Nanobody substitutions against a bacterial VOC domain protein

The nanobody covers a patch of a bacterial VOC domain-containing protein made up of strands, neighbouring loops and the edge of a helix. The patch mixes aromatic and aliphatic side chains with positively charged lysine and arginine. All structures and effects described here are computed, with each design judged at its predicted interface, and none is measured.

Target sequence: MQIRHVIIKVDDQDKALAFYTSVLGFRKSQDRPGRVRWLTVASPRGPKGVELVLESNAHAPARASQKALYDAVFPAAILSTKDIAAEYQRLKGLGVKFRGKPKKMGSSTFVFFDDTCGNYIVLLQSEP

Starting nanobody: EVQLVESGGGLVQAGGSLRLSCVASGITLSLFLVAWYRQPPGNERDWVATIMGGSTDYADSVKGRFTVSRDNAKNTLYLQMNSLEPEDTATYYCWDLANDIWGQGTLVTVSS

In silico complex, binder last:
Amino acid sequence: MQIRHVIIKVDDQDKALAFYTSVLGFRKSQDRPGRVRWLTVASPRGPKGVELVLESNAHAPARASQKALYDAVFPAAILSTKDIAAEYQRLKGLGVKFRGKPKKMGSSTFVFFDDTCGNYIVLLQSEP
Amino acid sequence: EVQLVESGGGLVQAGGSLRLSCVASGITLSLFLVAWYRQPPGNERDWVATIMGGSTDYADSVKGRFTVSRDNAKNTLYLQMNSLEPEDTATYYCWDLANDIWGQGTLVTVSS
């Protein structure tokens, strides 16, 4: 078996698509209309064959769960970069809200940001 | 209103042990990420130990000597420090992700 699709809950799929593509730099991969819209994005930096599913939180249990994790500052995903200092400045310049500045933890450096879709996301740089 | 208070620091001889406590008040310690950092005299704060979810991780310089733990009923983070070395001399801080706050610190001095 392989990891192919990872689901994150979002409050508005069009807003999420705009944020994950125009702000984070992902590309739209699949967009199938229907009663449940299937919407995915992929990183042009890889890994190949792995996609992030931007899934609506319209169901009440999903909304309640997402809010509880957001309020407790649990991340919905961890996204890696090779240069957290440059990425932090780029995203901050685009208006992304961070929780503090990048913090070093061993050989890794991380910072949390708000994806505007009901989630906190970790931006992570492992050893340069 | 939200506060982290470290305690248990002091003067100890090399080879000795100390147990640090960090008590949170006004909020619950983050269930996802809490950590200990230390600031040696004249230096930046360095990472020491983390609890992330159910996992612990340590800086190489303290691995095997220090143990991080928590007691959620007491809203407290602990750092057990064994086999202390003069290089462990620092002010020790706890940090809570949920509020991105630091305590005031507790000084640990290890004499040779």

Numbering runs sequentially along each chain and follows no antibody scheme. In the starting model, the binder's CDR1 residues L31 and F32 lie against target F74, and F32 also reaches target P75 and F112. Binder L33 rests on target M105 and F110, and framework W47 covers target M105 and G106. Framework Y37 hydrogen-bonds to the backbone of target K104. From CDR3, W95 meets target K103 and F110, L97 meets target V73 and F112, the A98 backbone hydrogen-bonds to target R99, and D100 forms a salt bridge with target K103.

All substitutions are in the binder. Each variant is compared with its parent, the best design up to that point, beginning with the starting nanobody.

L33T in CDR1 with W95R in CDR3 ranks worse. The variant cannot be placed reliably on the target, so its contacts are unknown. Threonine offers less nonpolar surface to target M105 and F110, while arginine puts a positive charge where tryptophan lay against target K103. Either could be responsible.

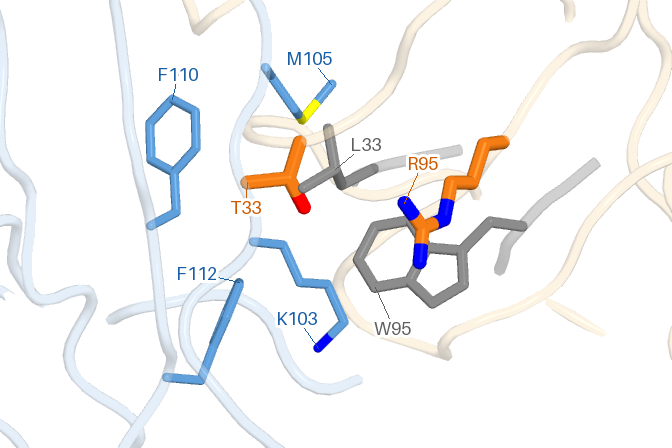
L33T and W95R are shown with target K103, M105, F110 and F112, with old side chains in gray, new ones in orange and target residues in blue. Dashes in these pictures mark polar contacts in a single prediction; a bond that most other predictions lack is treated as absent in the text.

Combining L33G with A98I in CDR3 is predicted to diminish binding, again without a dependable pose. Glycine removes the side chain that covered target M105 and F110. Isoleucine adds branched bulk at a residue whose backbone bonded to target R99, and might disturb that geometry. The two effects cannot be separated.

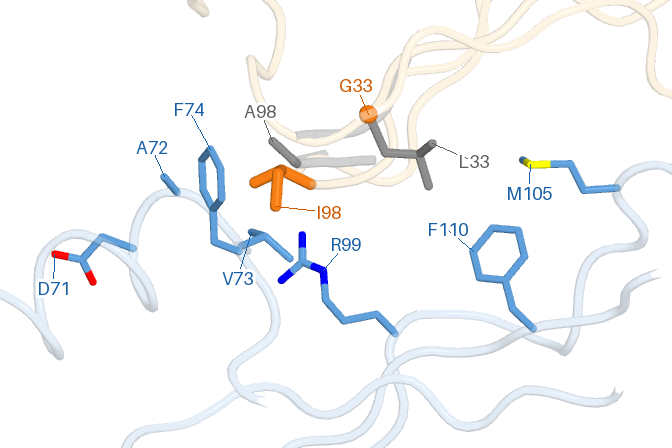
A98I and L33G are laid onto the earlier design's pose, near target V73, F74, R99, M105 and F110.

With S30T in CDR1 and L97S in CDR3, computed binding is essentially unchanged. Binder S30 had no stable contact, and threonine only grazes target A72. Serine at 97 trades leucine's packing for light contact with target V73, R99 and F112, while binder A98 settles against V73. That new contact may offset the loss. The starting design remains the parent.

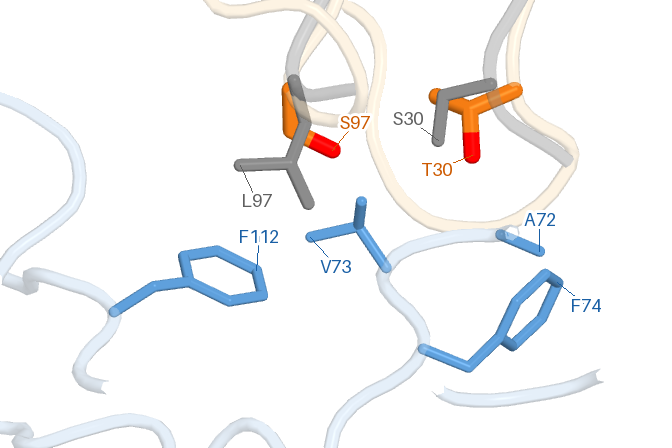
L97S and S30T appear with target A72, V73, F74 and F112.

F32W in CDR1 together with G53S in CDR2 ranks better. Tryptophan meets the same target residues as phenylalanine, F74, P75 and F112, and its larger ring system plausibly covers this nonpolar cluster more fully. Position 53 makes no lasting contact as either glycine or serine. The contacts point toward W32, but serine could act through the shape of its loop, so neither can be credited alone. Both are carried forward in the new parent.

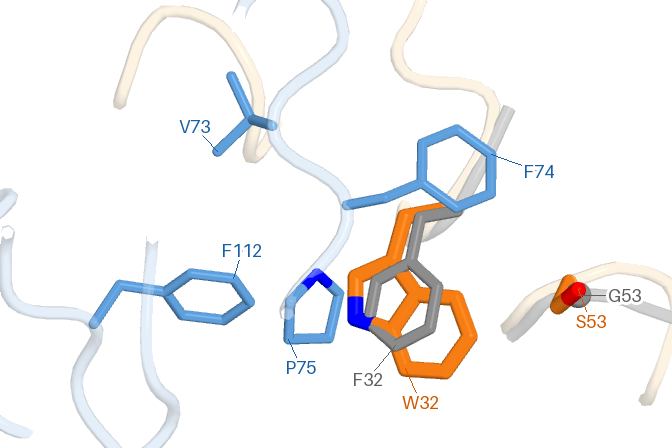
F32W and G53S are shown with target V73, F74, P75 and F112.

Computed binding goes down with M52S in CDR2. Neither methionine nor serine holds a contact with the target, so the contacts do not explain the result. Methionine may help support the binder's own loops.

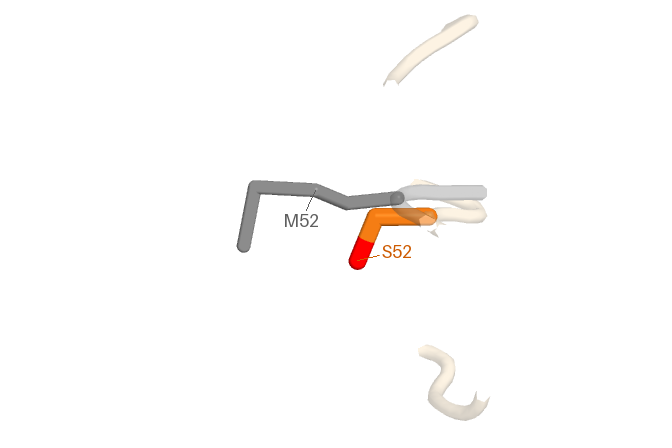
M52S is shown with no target residue close enough to be drawn.

L31E in CDR1 with D100Y in CDR3 ranks far worse, and the model finds no convincing placement. In the parent, L31 lies against target F74, while binder D100 pairs with target K103 and both contacts target G100 and hydrogen-bonds to its backbone. The variant brings a charge to an aromatic surface and removes the charge facing a lysine, so either side of the interface may suffer.

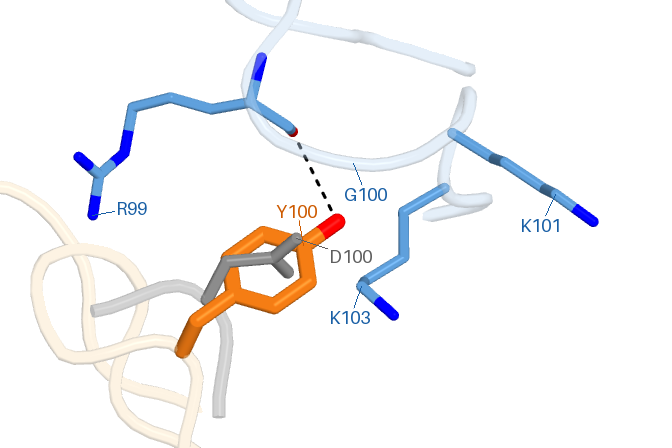
D100Y is shown with target R99, G100, K101 and K103.

L97S on its own is predicted to boost binding. Leucine lay against target V73 and F112, whereas serine only brushes target R99 and F112, so added contact does not explain the gain. One possibility is that a small residue leaves more room for binder W32, which shares F112. The earlier neutral result came with F32 and G53 in place and with S30T added, so the benefit may depend on context. This variant, carrying F32W, G53S and L97S, becomes the parent.

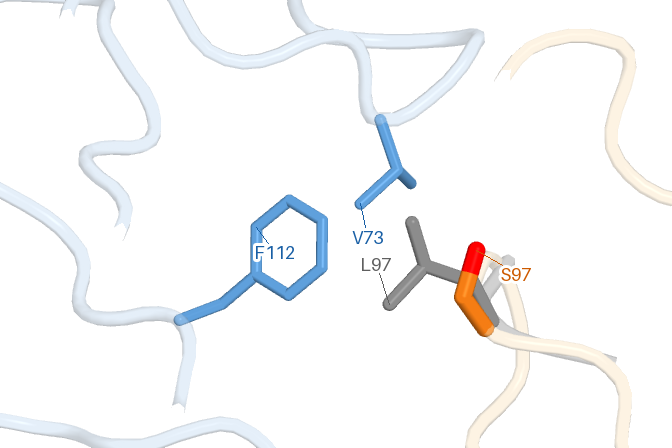
L97S appears beside target V73 and F112.

Pairing L33A with D100G sends computed binding sharply down. Alanine loses leucine's hold on target M105 and F110, and glycine gives up the salt bridge to target K103. Binder W32 picks up contact with F110, which evidently does not compensate. How the cost divides between the nonpolar contact and the charge pair is unknown.

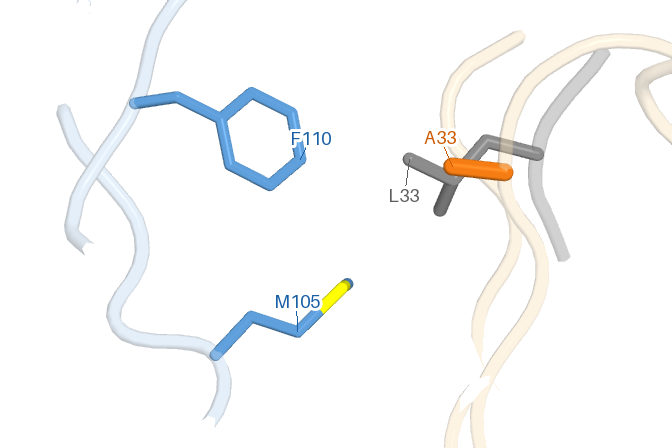
L33A is shown with target M105 and F110.

L33Y ranks worse. Tyrosine still meets target M105 and F110, and binder S97 gains firmer contact with target F112, so no lost partner accounts for the drop. A flat, rigid ring with a polar tip may fit this spot less well than leucine's branched chain.

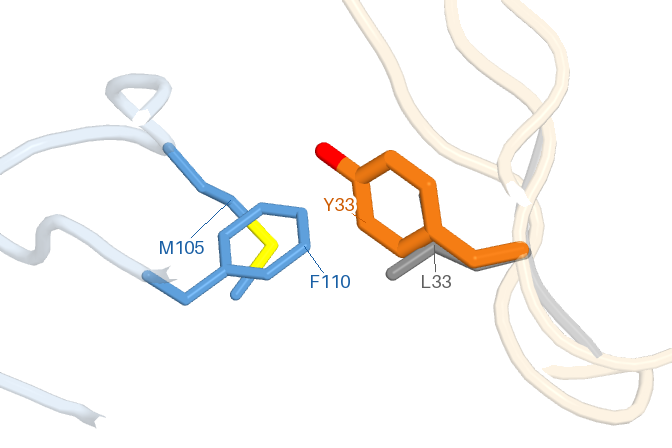
L33Y is shown with target M105 and F110.

A35P at the end of CDR1, combined with S97T, is predicted to diminish binding greatly, and the pose becomes uncertain. Both original residues made only light contact, A35 with target M105 and S97 with target R99 and F112. Proline removes a backbone hydrogen-bond donor and could distort the binder's strand, although a cost from threonine's extra methyl group cannot be excluded.

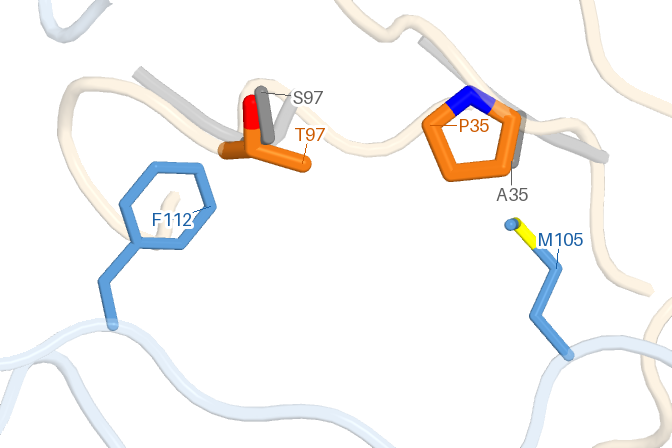
S97T and A35P appear with target M105 and F112.

Computed binding goes down with L33F. Like tyrosine, phenylalanine keeps target M105 and F110 as partners while binder S97 closes on target F112. Since this ring has no hydroxyl, the shared problem is more likely aromatic size or shape than polarity.

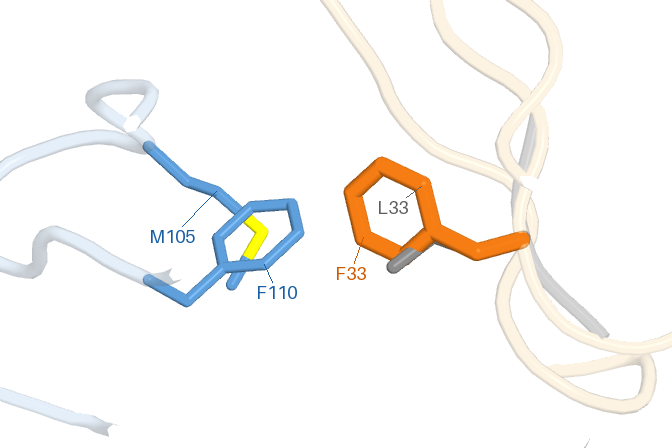
L33F is shown with target M105 and F110.

W95L ranks worse. In the parent, tryptophan spans target K103, M105 and F110, but leucine retains only K103. Being hydrophobic is apparently not enough here, and the broad indole ring seems necessary to reach from the lysine to the adjoining nonpolar surface.

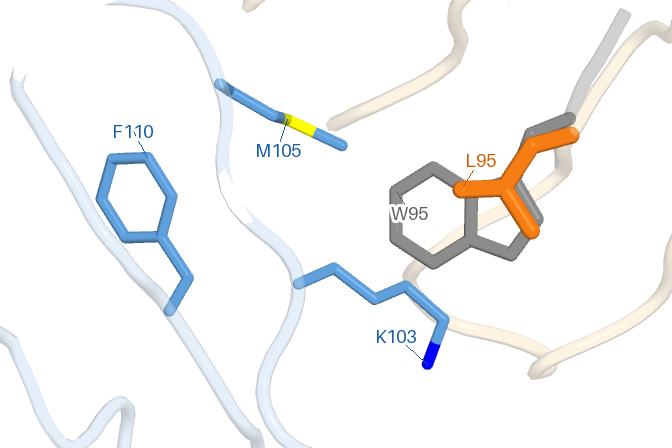
W95L appears with target K103, M105 and F110.

N99W in CDR3 is predicted to diminish binding. Binder N99 only skims target R99, and tryptophan does no more. A ring can stack against arginine, but no such close contact develops, and the added bulk finds no partner.

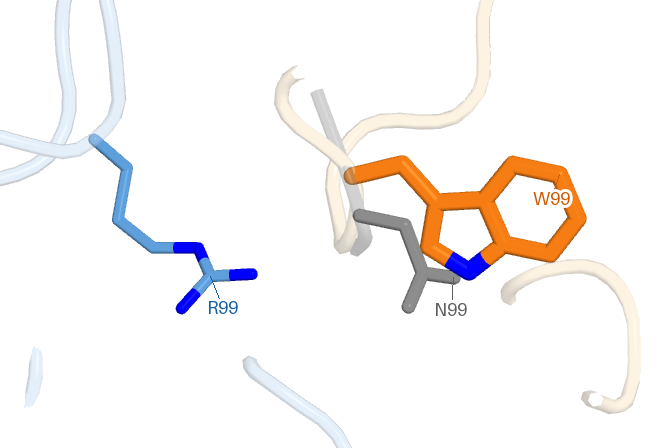
Binder substitution N99W is shown beside target R99.

W32E with S97W ranks far worse and yields no trustworthy pose. In the current parent, W32 contacts target F74, P75, F112 and also V122, a nonpolar group poorly suited to glutamate. Tryptophan at 97 could also crowd the space near target R99 and F112, where serine sits lightly. Either substitution could account for the decline.

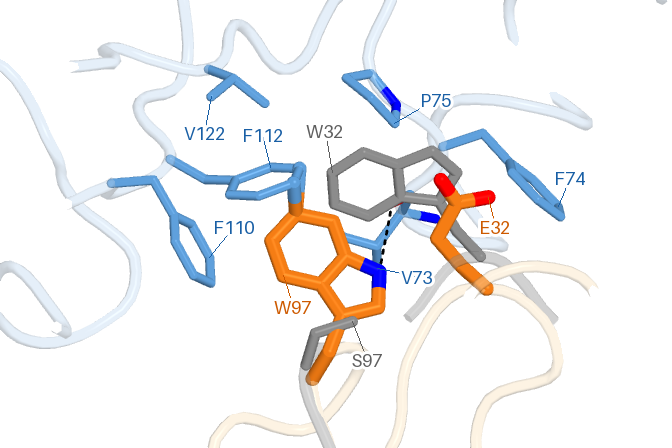
W32E and S97W are shown with target V73, F74, P75, F110, F112 and V122.

With N99L, computed binding goes down. Leucine stays in glancing contact with target R99, and binder S97 gains contact with target F112, so the contacts offer no clear cause. As both leucine and tryptophan rank below asparagine, this peripheral position may prefer a polar residue, or asparagine may suit the CDR3 turn.

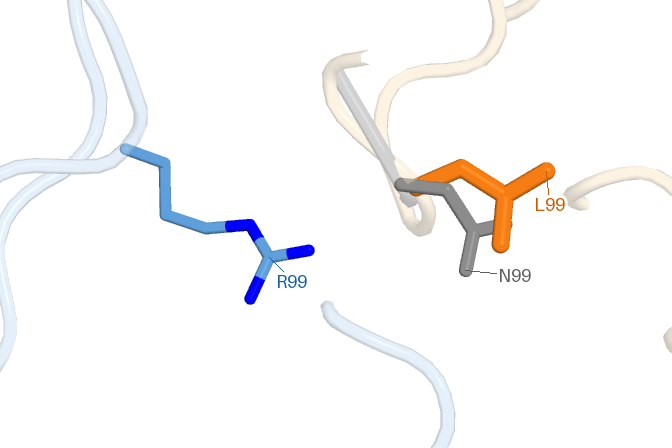
Binder substitution N99L is shown beside target R99.

L33I with W95E is predicted to diminish binding substantially. Isoleucine keeps target F110 but exchanges M105 for F112. Glutamate contacts target K103 and forms a salt bridge with it, while giving up M105 and F110. Elsewhere, the binder's S97 backbone hydrogen-bonds to K103, its A98 meets F112 and its N99 hydrogen-bonds to target R99, but framework W102 loses its contact with K103. The new polar bonds apparently cannot replace the lost nonpolar cover, especially over M105, though neither substitution is isolated.

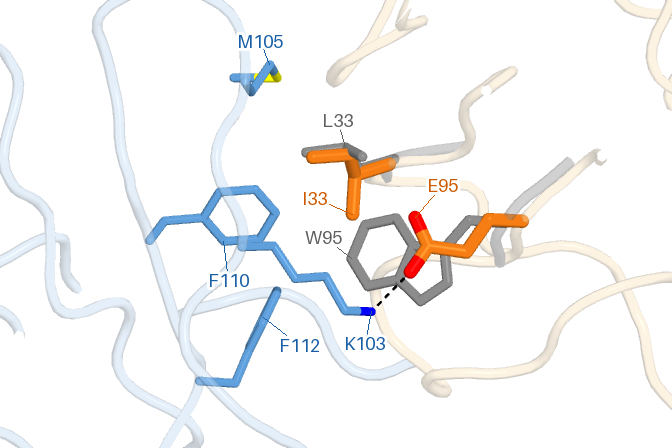
L33I and W95E appear with target K103, M105, F110 and F112.

Computed binding goes down steeply when L31I is combined with W32L, and the binder has no well-defined placement. Both substitutions keep CDR1 hydrophobic. However, isoleucine changes the shape presented to target F74, and leucine offers much less surface to target F74, P75, F112 and V122.

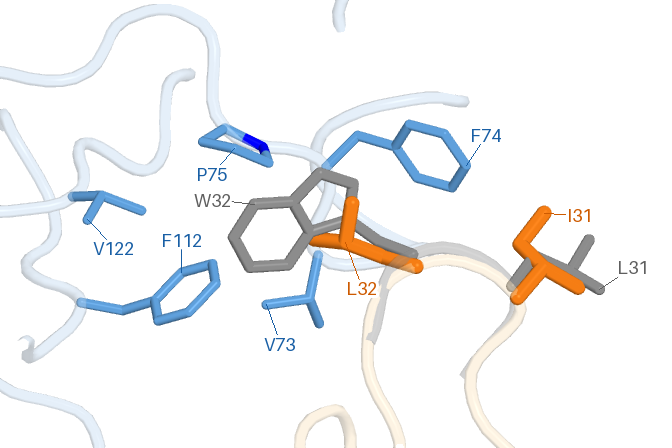
W32L and L31I are shown with target V73, F74, P75, F112 and V122.

W32L alone also ranks far worse, with no reliable pose. This substitution is therefore enough to produce a large drop, and the effect of L31I remains unknown. The target's cluster of F74, P75, F112 and V122 seems to need a broad aromatic face that leucine cannot supply.

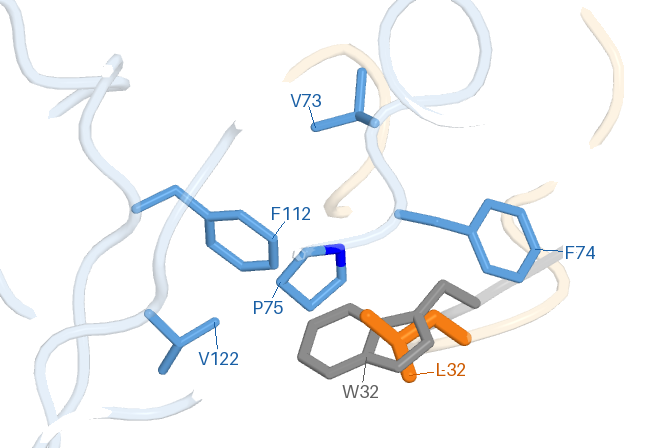
W32L is shown with target V73, F74, P75, F112 and V122.

L33V ranks worse. The shorter valine keeps target M105 but no longer reaches F110, which binder W32 now contacts instead. Taken with the aromatic variants, this suggests that leucine has the length to bridge both target residues without the bulk of a ring.

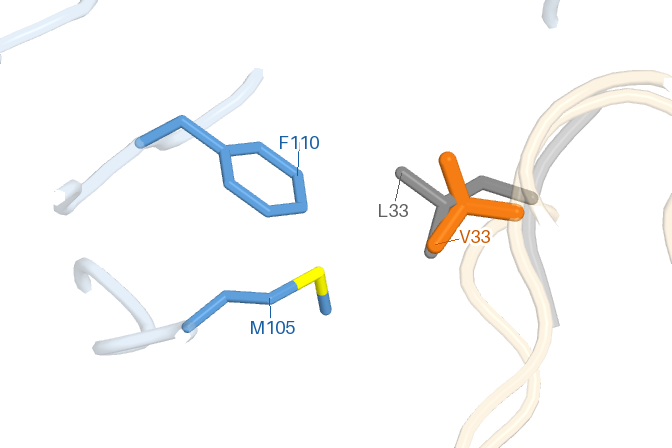
L33V is shown with target M105 and F110.

The best design overall carries F32W, G53S and L97S. It ranks far better than the starting nanobody, and its predicted interface is moderately confident.

Final nanobody: EVQLVESGGGLVQAGGSLRLSCVASGITLSLWLVAWYRQPPGNERDWVATIMSGSTDYADSVKGRFTVSRDNAKNTLYLQMNSLEPEDTATYYCWDSANDIWGQGTLVTVSS

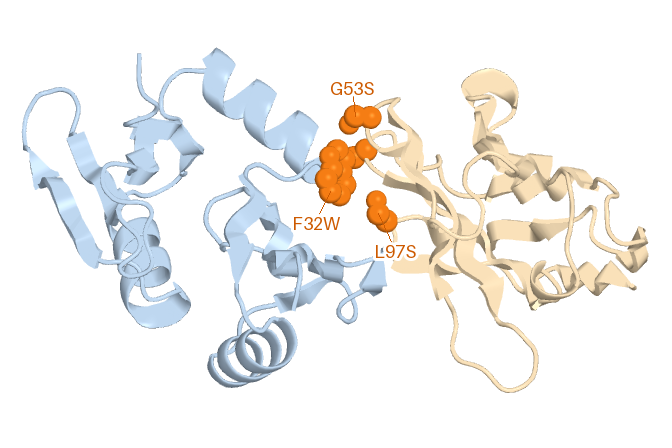
The whole final complex is shown with the target in pale blue, the binder in pale orange and the side chains that differ from the start as orange spheres.

The predictions favor a binder that covers the target's nonpolar surface with well-matched shapes. They call for a large aromatic at binder position 32, tryptophan in the best design, against target F74, P75, F112 and V122. They prefer leucine at 33 across target M105 and F110, and tryptophan at 95 spanning target K103, M105 and F110. Beside these, a small serine at 97 is favored over leucine, at least with W32 and S53 present.

Binder L31 on target F74 and the salt bridge from binder D100 to target K103 look worth keeping, although each was changed only alongside another residue. The final model also uses binder Y37, W47 and W102 along target K103 to G106, and A98 against target V73 and R99, but no variant tests these individually.

The predictions argue against leucine at 32 or 95, rings or valine at 33, large hydrophobic residues at binder 99, and serine in place of M52. Charges at 31, 32 or 95 and proline at 35 appear only in paired variants that rank lower, so they warrant caution on weaker evidence.